Scientist: The target is Immunity protein 50 from Actinomycetes: MTKNYPEFPDLTDVYLEDSYVLGISETPGTVVFSLDLVLTPGHPRYQTPPPDEQYCYAKAELVFAEVTGVRWPRRSDLTFTDATGEVDLGNIDTMVYRNDHYELTGDWGEVHIYTTQPPRLTFG

The starting nanobody, numbered sequentially along its chain, is: DVQLVESGGGLVQPGGSLRLSCAASGFIDSLKSMGWFRQAPGKEREFIGSINLISGSTFYAVSEKGRFTISRDNSKNTLYLQMNSLRPEDTAVYYCAAKLRRRRGGFDYWGQGTLVTVSS

This is the structural model for those sequences.
């Protein structure tokens, strides 16, 4: 069974492709993406962006719990810096669920996260 | 460098439809996304929506949901904005914009705009 990320309840009203990954952490049973997350207008936390911005961003963590395995078919140490000196790892270009794992890709690489739990967002 | 040229603007009656085009040229391999903005007389420039050039995924601003559709051709050199059920409030200069790959922030390149006038 394959699910695209908007099919998950916590991710229905976000836009990962232009969200920025600020960090990726792995601890036993857990993988966390720290994000500057783009909210779409349907999201309960959505606010009209300032005049100089296109998107509503919120600091959030994308959490994968009860993880039984993590594979990195490829991984990159590249970082990116904006004009203000803020650093990120790039975007989440794709995210799909395939039977028993999530596959996520971006400039930081490709990770396969094995769990049956749905992804969760926490806001900071 | 990237050049963006909009076309397809003009006069249309309320309820009508119009399709805008944006031709991109130059270092287009460096682009991550493209989008549409508009600016009505005396108002702030308003984001309409964007398309990710890697995945093809689209984003739409609240005010335009359901009436406007963003798409691109197979070459990914041309961005389209299909506008349906046009209203006088849609009268504006419409701008195409493009965002560099691997750059945090807003849009880096802008077209000169194309005027859309909705009136009877």
């Amino acid at each position: 069974m394959t699910k695209n990320y908007p099919e998950f309840p916590d991710l229905t009203d976000v836009y990962l492709e232009d969200s920025y990954v600020l960090g990726i952490s792995e601890t036993p049973g857990t993988v966390v993406f720290s994000l500057d997350l783009v909210l779409t207008p349907g999201h309960p936390r959505y606010q009209t962006p300032p005049p100089d911005e296109q998107y509503c961003y919120a600091k959030a963590e994308l959490v994968f719990a009860e993880v039984t395995g993590v594979r990195w078919p490829r991984r990159s140490d590249l970082t990116f810096t904006d004009a203000t000196g803020e650093v990120d790892l790039g975007n989440i270009d794709t995210m799909v669920y395939r039977n028993d794992h999530y596959e996520l890709t971006g400039d930081w690489g490709e990770v396969h996260i094995y769990t049956t739990q749905p992804p969760r967002l926490t806001f900071g | 460098d990237v050049q963006l040229v909009e076309s397809g603007g003009g006069l249309v009656q309320p309820g009508g439809s119009l399709r805008l085009s944006c031709a991109a040229s130059g270092f287009i391999d460096s682009l991550k996304s493209m989008g549409w903005f508009r600016q009505a007389p005396g108002k702030e420039r308003e984001f309409i929506g964007s398309i990710n050039l890697i995945s093809g995924s689209t984003f739409y601003a609240v005010s335009e949901k359901g009436r406007f559709t963003i798409s691109r051709d197979n070459s990914k050199n041309t961005l389209y904005l299909q506008m349906n059920s046009l209203r006088p409030e849609d009268t504006a200069v419409y701008y195409c914009a493009a965002k560099l790959r691997r750059r945090r922030g807003g849009f880096d390149y802008w077209g000169q705009g194309t005027l859309v006038t909705v009136s009877s």

All structures, and all judgments of whether a mutation strengthens, weakens or preserves binding, are computed rather than measured.

How does the first step, F59Q/R102D in the binder, fare?

Colleague: It scores far below the start. In CDR2, F59 lies against target Y15, V38, T40, P41 and Y55, while R102 in CDR3 rests on target F80. The variant has no reliable predicted placement. Losing the aromatic ring could hurt, as could adding an acid near an acidic target.

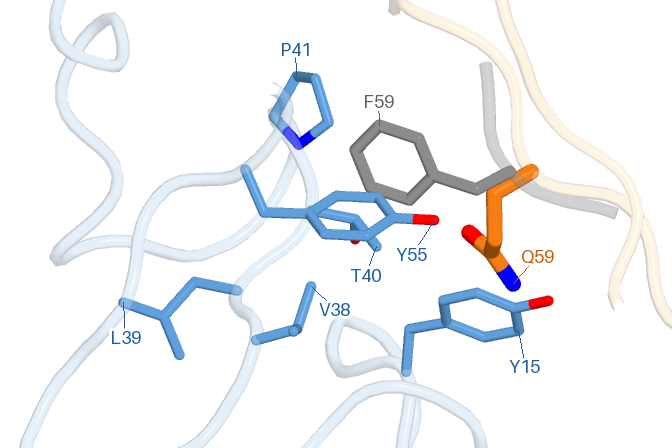
F59Q beside target Y15, V38, P41 and Y55, with the old side chain gray, the new one orange and target residues blue. Dashes in these pictures mark polar contacts in a single prediction; a bond that most other predictions lack is treated as absent in the text.

Scientist: What about F59W/R102H?

Colleague: This is also far inferior by the score, and its binding geometry is uncertain. Tryptophan keeps position 59 aromatic but may be too large for the site phenylalanine occupies. This step cannot separate its effect from the histidine's.

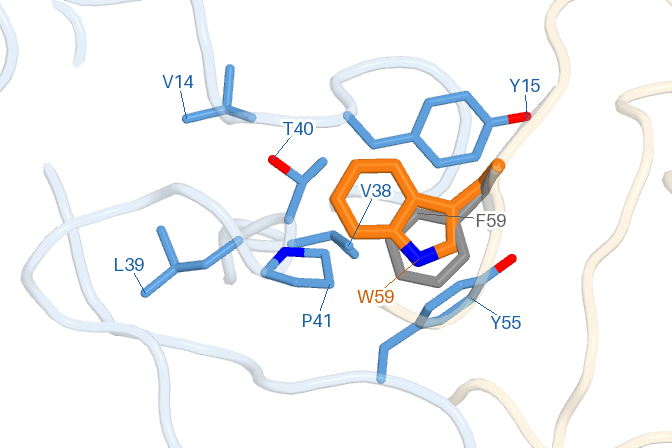
F59W laid onto the earlier design's pose, among target Y15, V38, T40, P41 and Y55.

Scientist: And I51L/F59R/R103Y?

Colleague: It scores far below the start. Originally, I51 in CDR2 only grazes target Y15, and R103 in CDR3 makes a backbone hydrogen bond to target Y20. The new contacts cannot be trusted, but a charged arginine seems a poor match for the largely nonpolar patch beneath F59.

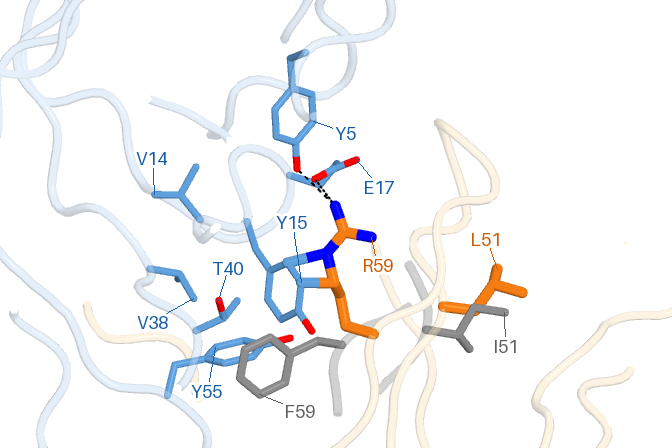
F59R and I51L with target Y15, E17, V38 and Y55.

Scientist: What does R104K/G105R do in CDR3?

Colleague: It is inferior to the start by the score. Binder R104 lies against target Y20 and D82 and forms salt bridges with D36 and E86. Lysine keeps Y20 and E86 and adds backbone hydrogen bonds, while the new R105 takes over D36 and meets target E53 and Y57. Framework contacts appear too, but apparently these gains don't repay losing the D82 contact or glycine's flexibility.

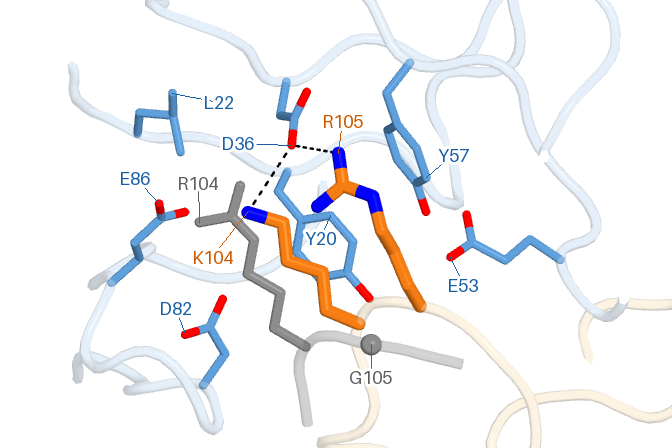
R104K/G105R with target Y20, D36, E53, Y57, D82 and E86.

Scientist: How about S55H/T58I in CDR2?

Colleague: That scores below the start. Histidine presses against target E17 and D93, which serine only brushes, and isoleucine gives up threonine's faint contact with target Y15. The binder shifts, gaining salt bridges to target D18 and D52, but its K32 loses target D93, and its F47 and S50 lose target Y55. The shift may cost more than it brings.

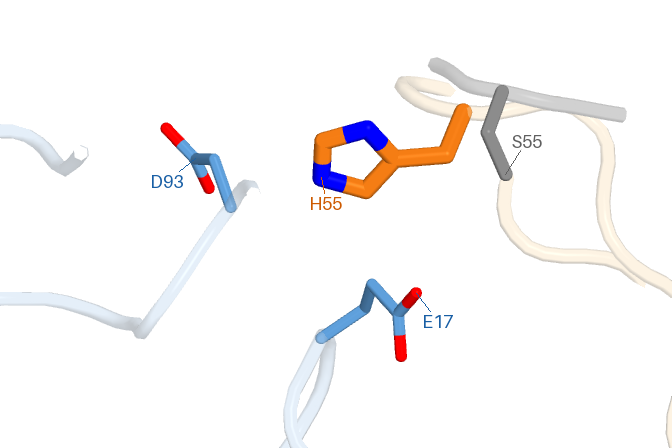
S55H near target E17 and D93, with the old binder laid onto the new pose.

Scientist: What happens with K32Y/R104G/G106A?

Colleague: By the score it is far inferior, and no dependable complex emerges. In the start, K32 in CDR1 hydrogen-bonds to target N91 and pairs with D93, while binder G106 just reaches target Q54. Replacing both K32 and R104 removes the binder's salt-bridging side chains, a plausible cause.

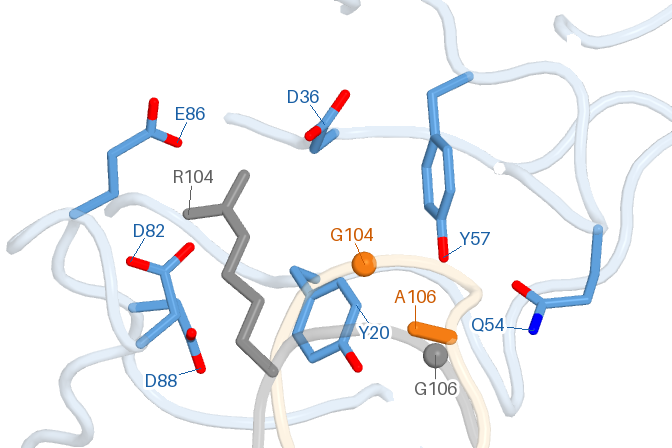
R104G and G106A laid onto the earlier design's pose, with target Y20, D36, Q54, D82 and E86.

Scientist: And K32R/R102H?

Colleague: It scores above the start and becomes the current lead. R32 keeps target N91 and D93, adding a salt bridge to D18 and a hydrogen bond to the E17 backbone. H102 rests on target F80 as arginine did. The broad guanidinium group of R32, able to reach several partners, is the likelier explanation, though neither mutation is tested alone.

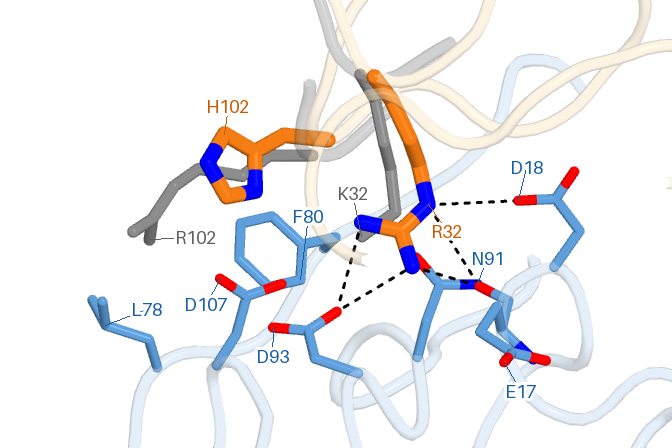
K32R/R102H with target E17, D18, F80, N91 and D93.

Scientist: Building on that, what does S57Y/F107Y give?

Colleague: It falls far below the current lead by the score, with no trustworthy placement. S57 in CDR2 sits against target Y15 and E17, with a backbone hydrogen bond to the former and a hydrogen bond to the latter. F107 in CDR3 leans on target Q54. A rigid ring may fit badly at 57, but the added hydroxyl at 107 could also matter.

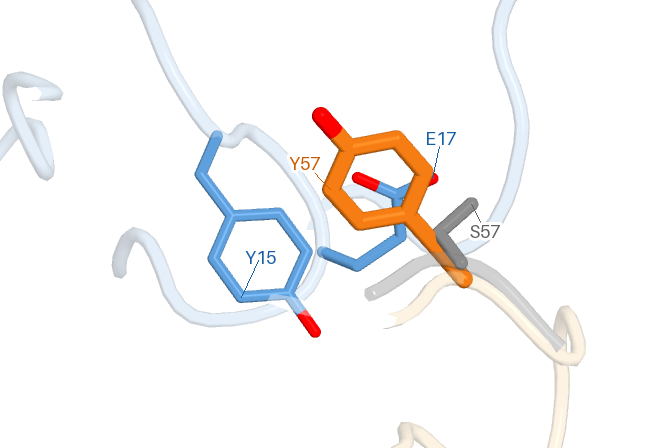
S57Y beside target Y15 and E17.

Scientist: What about R32H/S57Y/F59I?

Colleague: It scores far below the current lead. The binder shifts, and all three positions lose contacts. H32 holds only a hydrogen bond to target D18, binder Y57 touches target Y15 without serine's hydrogen bonds, and I59 reaches only target P41 and Y55. New contacts to target D52 and Q54 seem not to compensate.

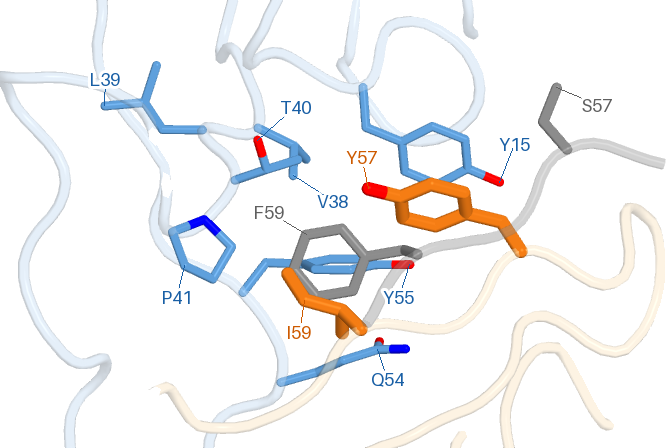
F59I and S57Y with target Y15, V38, T40, P41 and Y55.

Scientist: How does N52R/I54K/F107E do?

Colleague: It is far inferior by the score, and the modelled complex is unreliable. In the current lead's CDR2, N52 lies against target E17 and hydrogen-bonds to D18, while binder I54 touches target D93. Positive charges look suitable here, but arginine may crowd position 52, and glutamate removes the ring resting on target Q54.

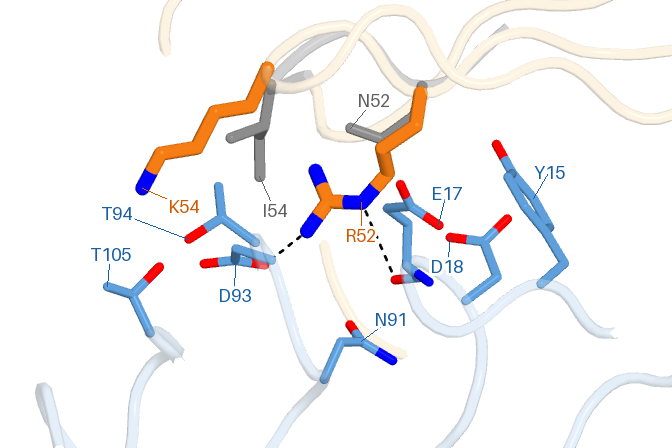
N52R and I54K with target E17, D18, N91 and D93.

Scientist: And N52K/I54R?

Colleague: This too scores far below the current lead, without a credible placement. F107 is intact, so the CDR2 pair is enough to do the damage. Both steps replace the compact N52 with a long, positive side chain, which casts suspicion on that change without isolating it.

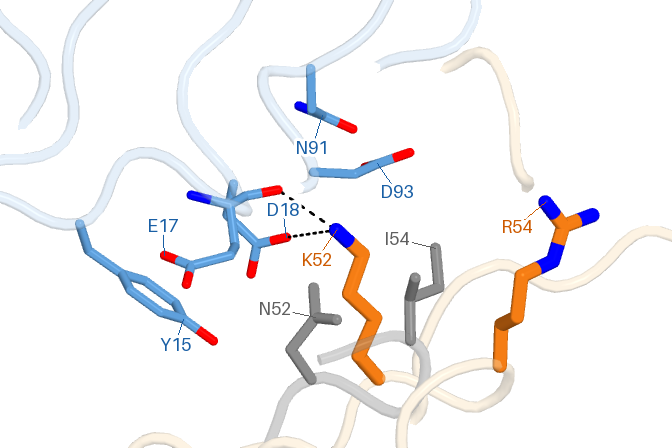
N52K/I54R with target Y15, E17, D18 and D93.

Scientist: What comes of I54L/F107W?

Colleague: It is inferior to the current lead by the score. Leucine still touches target D93, and tryptophan stays against target Q54 while adding a hydrogen bond to it. Binder S33 also gains a hydrogen bond to target D18. The contacts don't explain the decline.

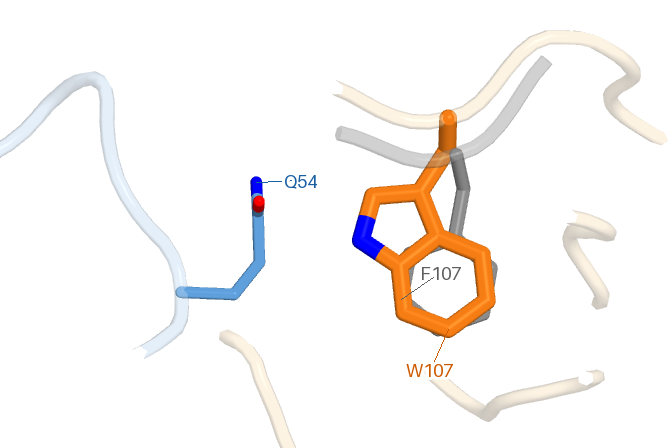
F107W beside target Q54.

Scientist: What about S57G/F59L?

Colleague: That scores far below the current lead. Glycine keeps the backbone hydrogen bond to target Y15 but loses serine's packing and its bond to E17. Leucine reaches target Y15, T40 and Y55 but misses V38 and P41, and binder R32 loses its salt bridge to target D18. The smaller side chains probably cover this surface too sparsely.

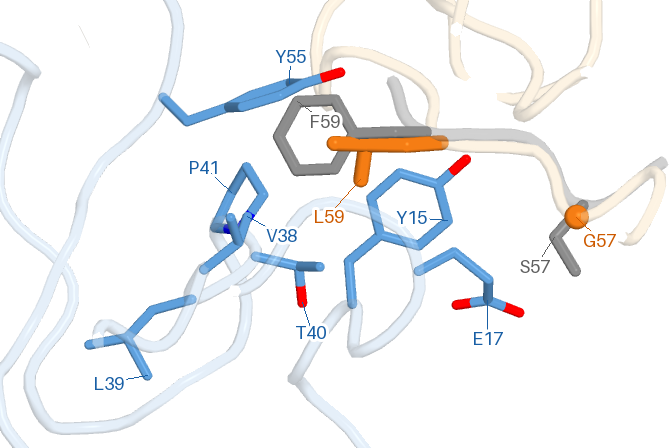
S57G/F59L with target Y15, E17, V38, P41 and Y55.

Scientist: And S50R/S57G?

Colleague: By the score it is far inferior, leaving no clear binding arrangement. S50 in CDR2 hydrogen-bonds to target Y55, which binder F47 and F59 also contact. Arginine may not fit in that cluster, and glycine again removes the side chain that bonds to target E17.

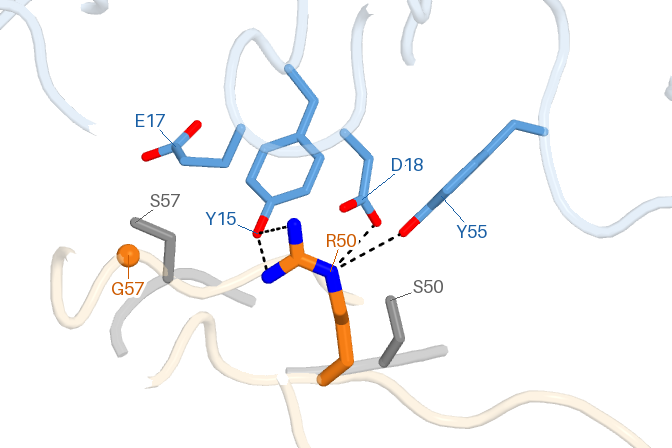
S50R/S57G with target Y15, E17, D18 and Y55.

Scientist: How does S55T/T58S compare?

Colleague: It scores far below the current lead. T55 settles against target D93, and S58 grazes target Y15 as before. Binder F37 gains target Q54, but binder N52 and I54 lose their packing on target E17 and D93, respectively. A subtle disturbance of CDR2 is possible, though the contacts hardly account for so large a drop.

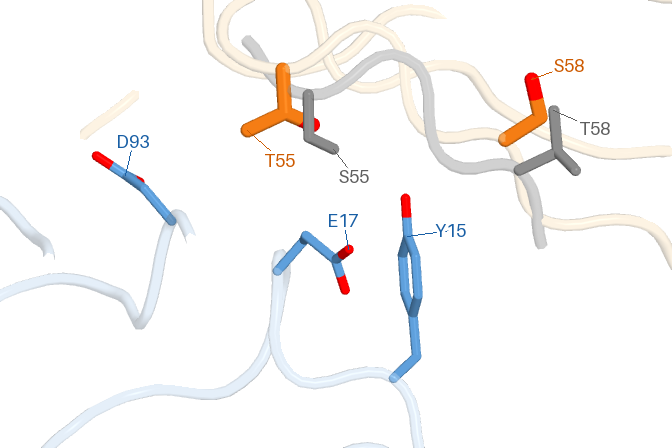
S55T/T58S with target Y15, E17 and D93.

Scientist: What does I28T/S57R/T58P do?

Colleague: It is superior by the score and becomes the current lead. R57 preserves the backbone hydrogen bond to target Y15, forms a salt bridge with E17 and extends to Y5 and P6. Binder S55 now hydrogen-bonds to target E17, although R104 loses target E86. Position 28 in CDR1 has no stable contact either way, and P58 still only brushes target Y15. Arginine's charge and reach may explain the gain, but proline could also help by stiffening the backbone.

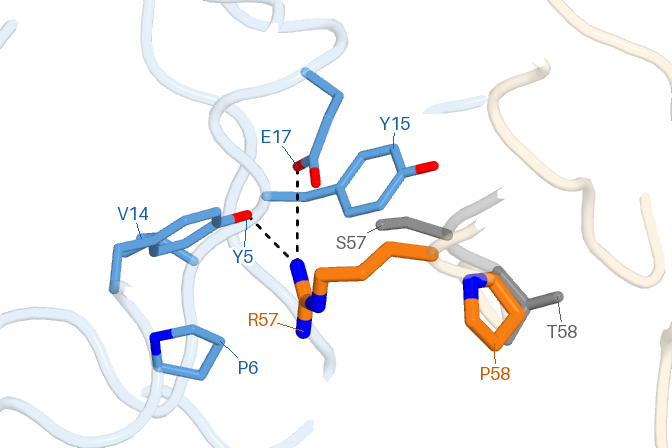
S57R and T58P with target Y5, P6, Y15 and E17.

Scientist: And I54K/K99R?

Colleague: It scores above the current lead, and both mutations are kept. K54 retains isoleucine's contact with target D93 and adds a salt bridge to it. In CDR3, R99 skims target Y20 and Q54 as lysine did, and now Y55, while framework F37 gains target Q54. The salt bridge is a plausible cause, though not isolated. This also suggests that I54K was not the main problem in N52R/I54K/F107E.

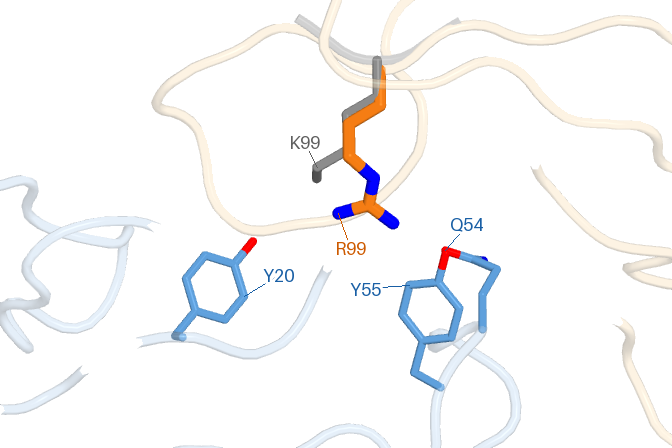
K99R with target Y20, Q54 and Y55.

Scientist: Which design is best overall?

Colleague: The one carrying I28T/K32R/I54K/S57R/T58P/K99R/R102H, which scores far above the start and has a confidently predicted interface: DVQLVESGGGLVQPGGSLRLSCAASGFTDSLRSMGWFRQAPGKEREFIGSINLKSGRPFYAVSEKGRFTISRDNSKNTLYLQMNSLRPEDTAVYYCAARLRHRRGGFDYWGQGTLVTVSS

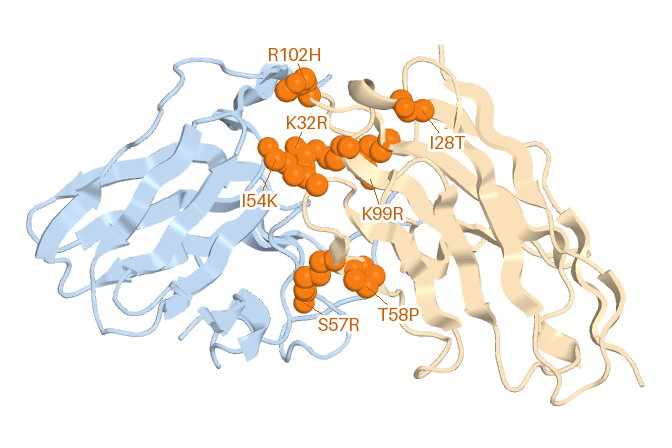
The whole final complex, with the target pale blue, the binder pale orange and side chains that differ from the start as orange spheres.

Scientist: So what does this target want from a binder?

Colleague: The predictions favor aromatic packing alongside well-placed positive charges. Binder F59 covers target Y15, V38, T40, P41 and Y55, while F37, F47 and F107 gather around target Q54, and the small S50 hydrogen-bonds to target Y55. Long, basic side chains meet the acids: K54 pairs with target D93, R57 with target E17, and R104 with target D36 and D82. In the final model, R32 holds target N91 without its earlier salt bridges, H102 rests on target F80 and D107, and the compact, polar N52 and S55 sit against target E17.

The predictions disfavor variants that replace F59, F107 or R104, put long, basic residues at 50 or 52, enlarge S55, or place tyrosine or glycine at 57. Those mutations all come with others, so individual blame remains an inference. Positive charge appears to help where it reaches an acid while leaving the neighboring contacts largely intact.